Biochemist: The target is a DUF4176 domain-containing protein from Eubacteriales, with this sequence: MANIHFCPLGSIVILNDSDRKFVVMARGLNVRRHNKVFFFDYGGVPYPEGLTGDQMMYFNHNGIKKIVFRGYEDKDDKTIQDALNRFLAEHPNIERADAQNW

The starting nanobody, numbered sequentially like the target, is: QVKLEESGGGLVQAGGSLRLSCAASGSISRINSMGWFRQAPGKEREFVADIQVLTGKTYYADSVKGRFTIYRDNYKNTVYLQMNSLKPEDTAVYYCNALVNLPGLEYWGQGTQVTVSS

The predicted pose of the binder on its target:
Amino acid sequence: MANIHFCPLGSIVILNDSDRKFVVMARGLNVRRHNKVFFFDYGGVPYPEGLTGDQMMYFNHNGIKKIVFRGYEDKDDKTIQDALNRFLAEHPNIERADAQNW
Amino acid sequence: QVKLEESGGGLVQAGGSLRLSCAASGSISRINSMGWFRQAPGKEREFVADIQVLTGKTYYADSVKGRFTIYRDNYKNTVYLQMNSLKPEDTAVYYCNALVNLPGLEYWGQGTQVTVSS
């Protein structure tokens, strides 16, 4: 599988089929819906409101229409980038879903 | 890795209550959600309840909604299932489940028996 250049934490993105902005708050998530588990590349919250309750948007890299701002990257971020790509390489058939408000 | 220890199962009469506990240990910082599933003899394992760690949001199977409550003690990394108004149909082995983030995998407890007599 091709490596993903994950958006760093704090990146601001616009998702497909939307003109709203989201802040990337988490990366590499397994999310349960009833009996099924889905992997998402990202979890994010609305920009500029932030986390204002119990709602988080989960989405995948291929669901990003535009990267408005790329967040901070350093050696610590690279460590996580490598771990994420290693995990995906080890699980090439991992189950995914379209973006969801969870 | 994550270890899950269940307790609180037992025999109870219909209409009664039990509280199940599931204590998580090990690499617990990566736990995204914890929950309960159950399996009655001759049936497939079914979802009961789930709580998301970060948000506290809960989900319930329709068959237990209004009777069961899931909640979490963050200090002990323990999730509870309060089961009220128990019915014979609730008889099953109850399994604790933890869903972890990066690198994401599922963990299961060994199960605890709940038996509801009429």

Structural biologist: All structures and effects on binding here are computed predictions, not measurements.

Biochemist: What does L102F, in the nanobody's CDR3, do?

Structural biologist: It is superior by the score and becomes the best design so far. The starting design has no reliable docked position. With F102, the backbone hydrogen-bonds to that of target G28, and the residue nestles against G28 and the target's helical A83, L84 and F87. A broad aromatic ring probably fills this hydrophobic patch better than leucine.

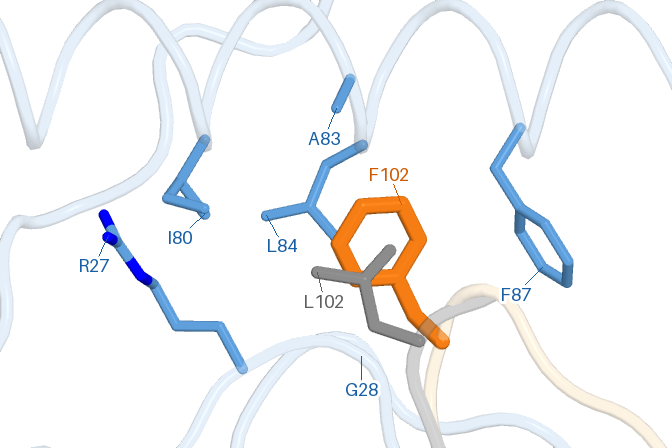
L102F beside target G28, A83, L84 and F87, with the old side chain gray, the new one orange and target residues blue. These views use one predicted model apiece and draw its polar contacts as dashes; the text counts only contacts that most of the models share.

Biochemist: What about adding Q52E and V53W in CDR2?

Structural biologist: By the score this variant is superior, so both carry forward. Q52 hydrogen-bonds to target Y58, while the negatively charged E52 forms a salt bridge with target R33. Position 53 makes no lasting contact as either residue. The charge pair is a plausible explanation, though the substitutions are not tested separately.

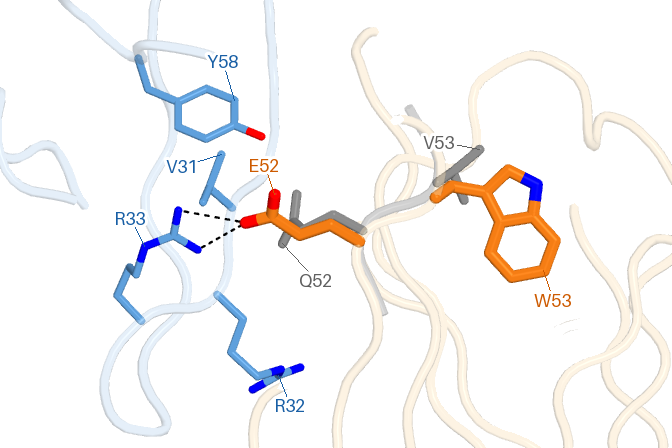
Q52E and V53W, with target V31, R32, R33 and Y58.

Biochemist: And D50N in CDR2 with V100L in CDR3?

Structural biologist: The pair is superior by the score and joins the best design so far. D50 only grazes target R32, whereas neutral N50 rests against it. Position 100 keeps its backbone hydrogen bond to target N30. Framework residue F47 also gains contact with target H34 and a backbone hydrogen bond to N35, so the benefit may be spread across the interface.

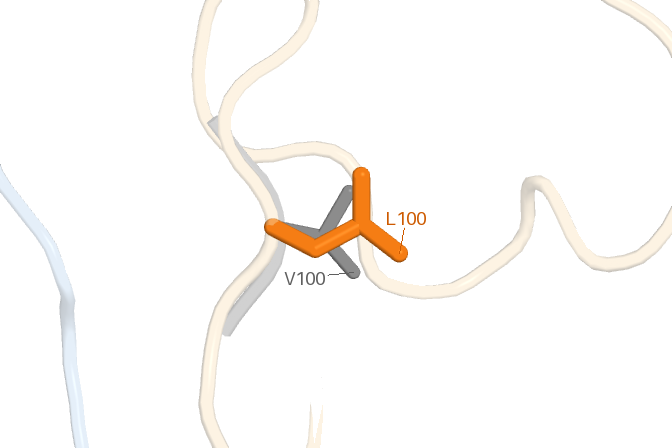
V100L, with no target residue near enough to be drawn.

Biochemist: How do T55Y in CDR2 and F102N fare?

Structural biologist: They are far inferior by the score, and both are dropped. The nanobody no longer docks convincingly. Previously, T55 lies against target D54 and F102 covers the hydrophobic patch. Small, polar asparagine seems poorly suited to that patch, but the bulky tyrosine could contribute too.

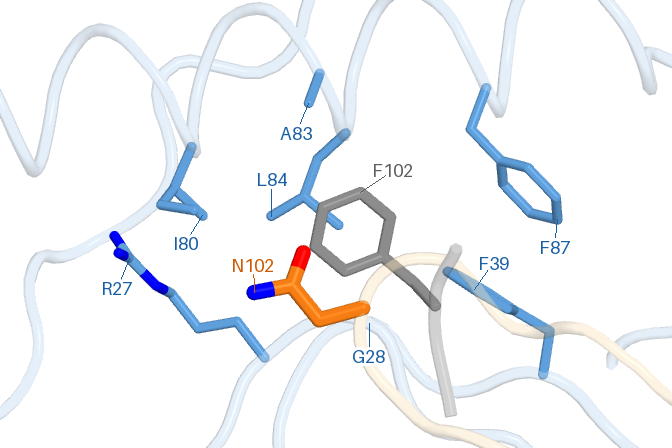
F102N, with target G28, A83, L84 and F87.

Biochemist: What happens with T55S and, in CDR3, P103V?

Structural biologist: This variant is also far inferior by the score, with no dependable binding position, so we discard it. Serine lacks the methyl group of T55, which adjoins target D54. P103 only brushes target F87, but proline restricts the backbone and may help position its neighbor, F102. Either loss could matter.

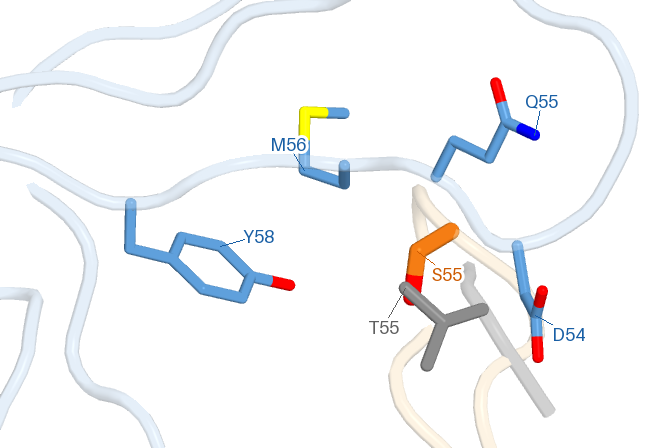
T55S, with target D54, Q55, M56 and Y58.

Biochemist: Suppose T55I is combined with F102L?

Structural biologist: That is inferior by the score and is not kept. I55 touches target L51 and M56 as well as D54. L102 still meets target A83, L84 and F87, but loses the contact and backbone bond with G28. The nanobody's G104 also loses its bond to target N30, and L105 leaves F87. This fits the idea that phenylalanine helps seat the whole loop, although I55 complicates the comparison.

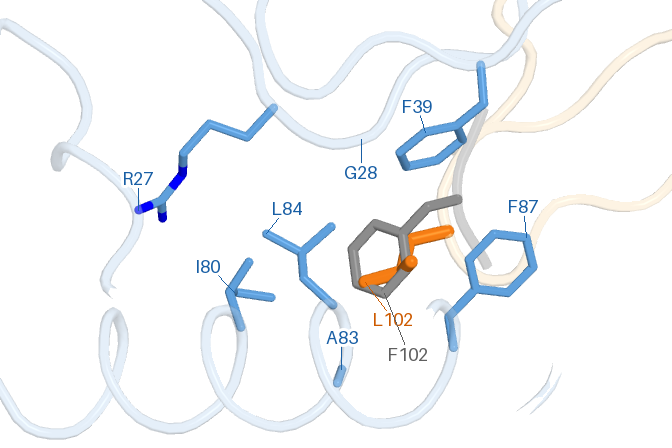
F102L, with target G28, A83, L84 and F87.

Biochemist: What about T55W with G104N in CDR3?

Structural biologist: The score rates it inferior, so neither stays. W55 adds target L51 to the D54 contact, and N104 preserves the backbone bond to target N30. However, the nanobody's E52 loses a hydrogen bond to target Y58. The tryptophan may shift CDR2, or asparagine may strain a turn that suits glycine.

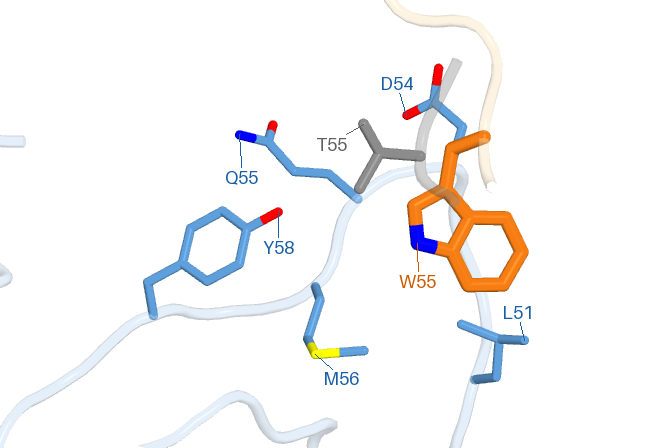
T55W, with target L51, D54, M56 and Y58.

Biochemist: And L54I in CDR2 with L99M in CDR3?

Structural biologist: The result is about level by the score, and the best design so far stands. Position 54 gives up a marginal contact with target M56. L99 lies against target N30, V31, R32 and V37, of which M99 retains N30 and V37. The nanobody's F47 also loses contact with R32. Apparently this surface tolerates some variation in hydrophobic shape.

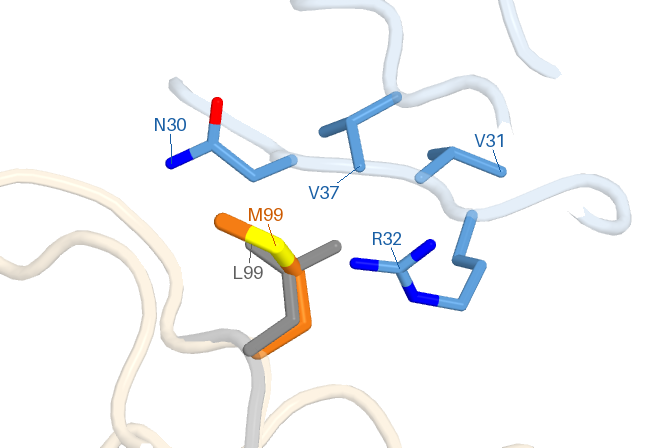
L99M, with target N30, V31, R32 and V37.

Biochemist: What comes of I31V in CDR1 together with N50D?

Structural biologist: An inferior variant by the score, which we set aside. Neither residue at position 31 holds a steady contact, and D50 sits against target R32 as N50 does. The contacts do not explain the decline, but placing an acid near an arginine is evidently no guarantee of improvement.

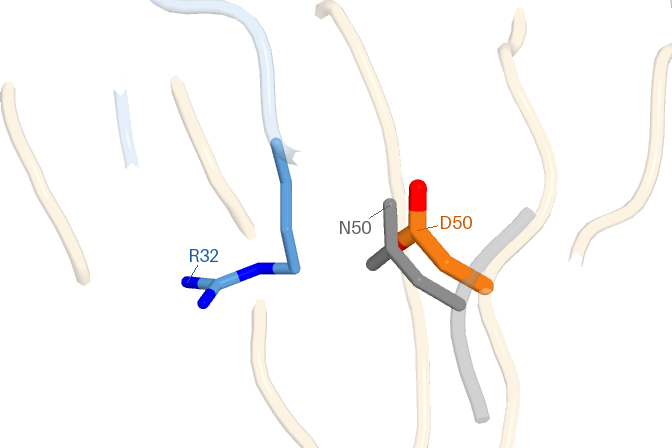
N50D, with target R32.

Biochemist: How about two tyrosines, E52Y and G104Y?

Structural biologist: Together they are inferior by the score and are not adopted. Y52 gives up the salt bridge with target R33 and the contacts with Y58. Instead it touches target V31 and W102 and hydrogen-bonds to the backbone of R32. The nanobody's Y59 loses its bond to R33, while K57 gains one to the backbone of target W102. Y104 still bonds to target N30 through its backbone. The cost could lie in releasing R33 or in replacing glycine.

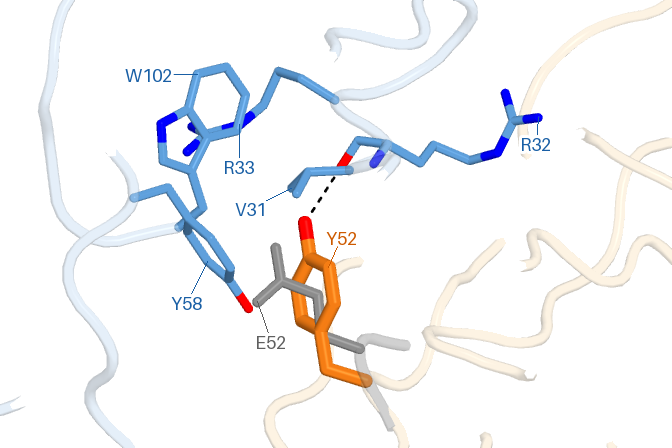
E52Y, with target V31, R32, R33, Y58 and W102.

Biochemist: And E52F with Y59L, both in CDR2?

Structural biologist: By the score they make little difference, so we keep E52 and Y59. Both original residues engage target R33, whereas F52 lies against target V31 and W102, and L59 against H34. The nanobody's K57 also reaches target D54, and its F102 reaches R27. New packing may offset the lost polar bonds, so the salt bridge appears replaceable.

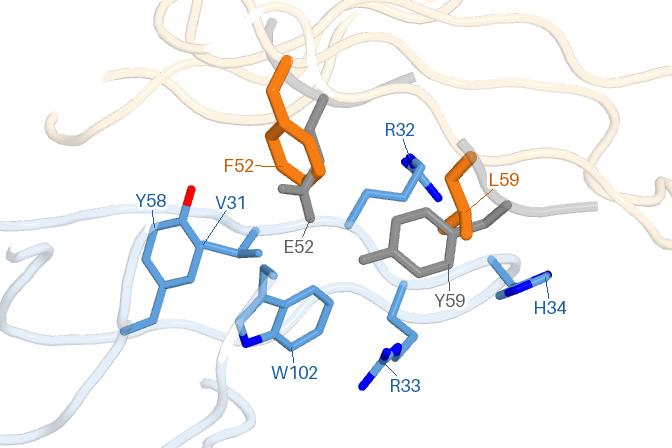
E52F and Y59L, with target V31, R33, H34, Y58 and W102.

Biochemist: What do L54H and G56D do in that same loop?

Structural biologist: The variant is roughly equal by the score and is not carried forward. Position 54 trades a faint contact with target M56 for one with target D54. G56 has no stable contact, while D56 brings a negative charge near that same target aspartate. Any repulsion seems mild or compensated, perhaps because this edge is exposed to water.

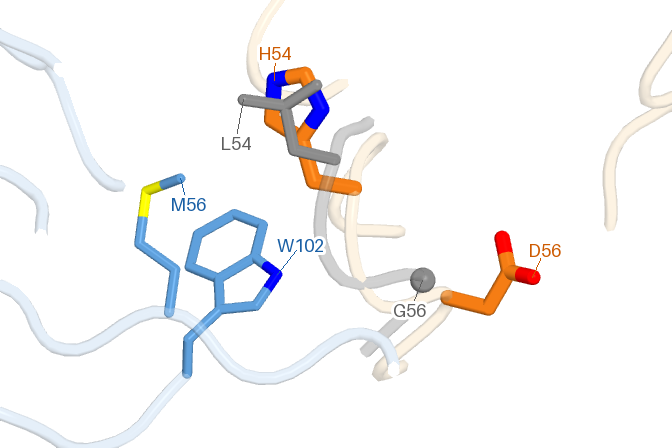
L54H and G56D, with target M56 and W102.

Biochemist: What about G56R with L99I?

Structural biologist: This one is superior by the score and becomes the best design so far. R56, like the glycine, has no steady partner. I99 keeps target N30, R32 and V37 but loses V31. The nanobody's F47 leaves target R32, and E52 loses its bond to target Y58. These contacts do not account for the gain. Branched isoleucine might steady the backbone, or arginine might favor the acidic target D54 from a distance.

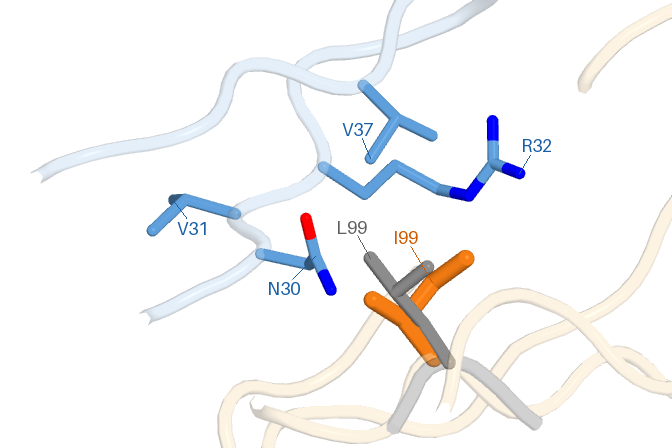
L99I, with target N30, V31, R32 and V37.

Biochemist: From there, how do F102V and E106D in CDR3 compare?

Structural biologist: They are far inferior by the score, and we keep neither. V102 retains the backbone bond to target G28 and touches L84 and F87, but exchanges A83 for F39. E106 forms a salt bridge with target R32, which the shorter D106 scarcely reaches. The nanobody's I99 loses target V37, although F47 regains R32. Both substitutions shorten a side chain where reach probably matters.

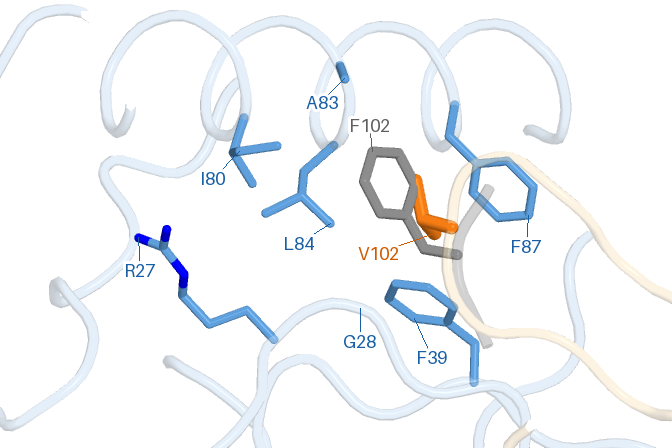
F102V, with target G28, F39, A83, L84 and F87.

Biochemist: What does G104I do alone?

Structural biologist: It is far inferior by the score, so glycine stays. G104 makes a backbone hydrogen bond to target N30, while I104 is left with only a glancing contact. The nanobody's L105 now touches N30 and E52 recovers its bond to target Y58, without making up the difference. Asparagine and tyrosine kept the N30 bond, yet their variants were inferior too, suggesting that glycine's small size or backbone freedom also counts.

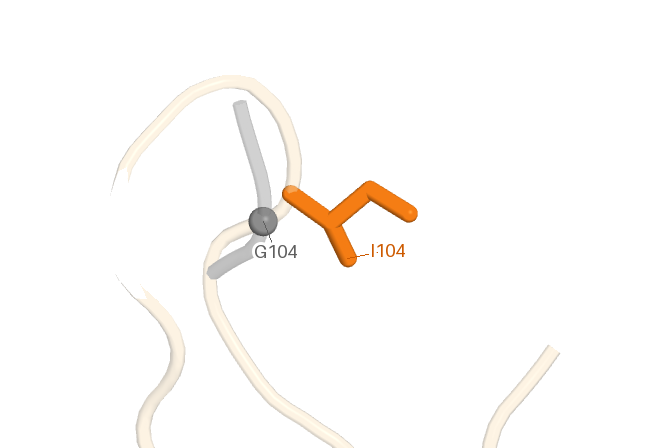
G104I, with no target residue close enough to be shown.

Biochemist: And N32D in CDR1 with N50D?

Structural biologist: The score marks this variant as far inferior, and it is dropped. No trustworthy docking remains. Beforehand, the nanobody's N32 hydrogen-bonds to the backbone of target N30, and N50 rests on target R32. Aspartate cannot donate a side-chain hydrogen bond as asparagine can, which may matter at position 32. But N50D also appears in an earlier inferior variant, so it may share responsibility.

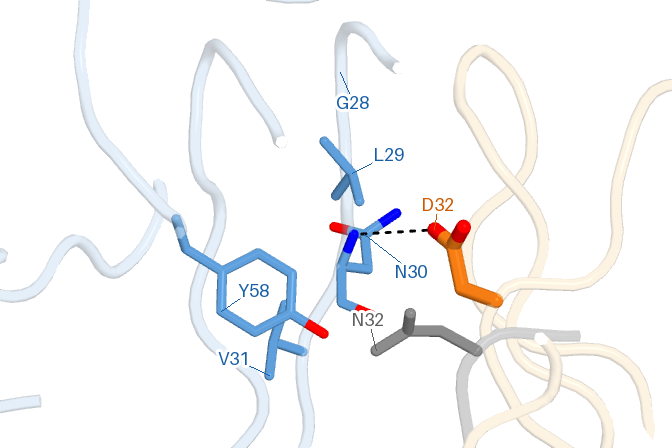
N32D, with target G28, L29, N30, V31 and Y58.

Biochemist: What about N101L in CDR3?

Structural biologist: On its own it is far inferior by the score, so N101 remains. The asparagine lies against target L29 and hydrogen-bonds to the backbone of N30. Leucine is similar in size but has no polar group, and it only skims target G28 and L29. The lost hydrogen bond probably helps hold the loop against this strand.

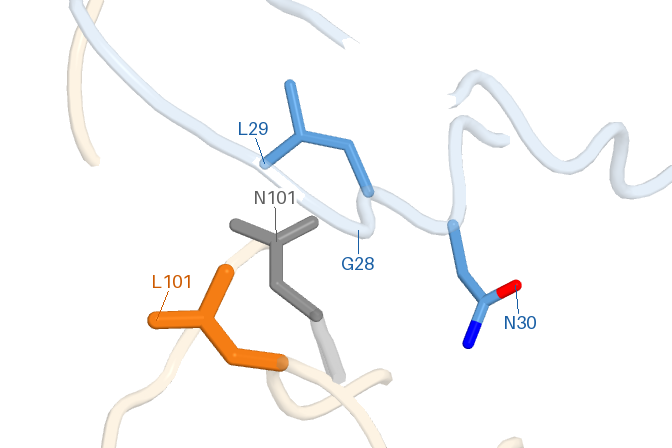
N101L, with target G28, L29 and N30.

Biochemist: Which design is best overall?

Structural biologist: The one carrying D50N, Q52E, V53W, G56R, L99I, V100L and L102F. It is far superior to the start by the score, though its predicted interface is only moderately confident. Its sequence is: QVKLEESGGGLVQAGGSLRLSCAASGSISRINSMGWFRQAPGKEREFVANIEWLTRKTYYADSVKGRFTIYRDNYKNTVYLQMNSLKPEDTAVYYCNAILNFPGLEYWGQGTQVTVSS

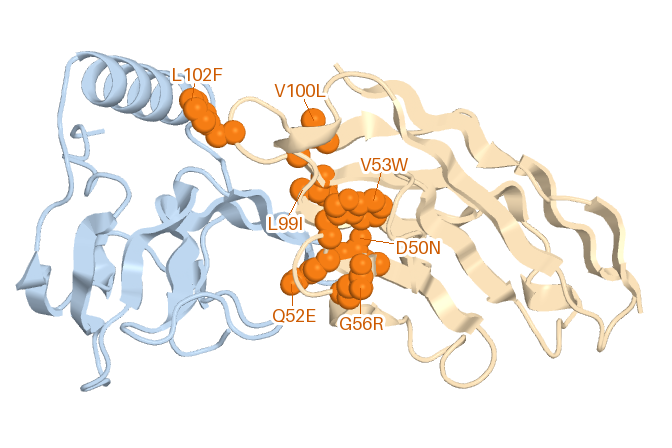
The final complex, with the target pale blue, the nanobody pale orange and side chains that differ from the start as orange spheres.

Biochemist: So what does this target want from a binder?

Structural biologist: The predictions favor a CDR3 that follows the target from G28 to R32 and covers the neighboring hydrophobic helix. Single substitutions give the clearest support to phenylalanine at 102, against target A83, L84 and F87, and to asparagine at 101 and glycine at 104, both hydrogen-bonded to target N30. The nanobody's N32 and the backbone of L100 also bond to N30, while hydrophobic I99 and L105 cover target V37 and F87, respectively.

Around target R32, the model favors a long acidic side chain at 106 and neutral asparagine at 50, supported by the nanobody's F37 and N97. E52 and Y59 hold target R33, though a hydrophobic pair does about as well. Threonine at 55, beside target D54, is the safest choice, although its replacements are never tested alone.

The predictions argue against smaller or polar residues at 102, a nonpolar residue at 101 and added bulk at 104. Less certainly, they disfavor aspartate at 32, 50 or 106, and losing the proline at 103.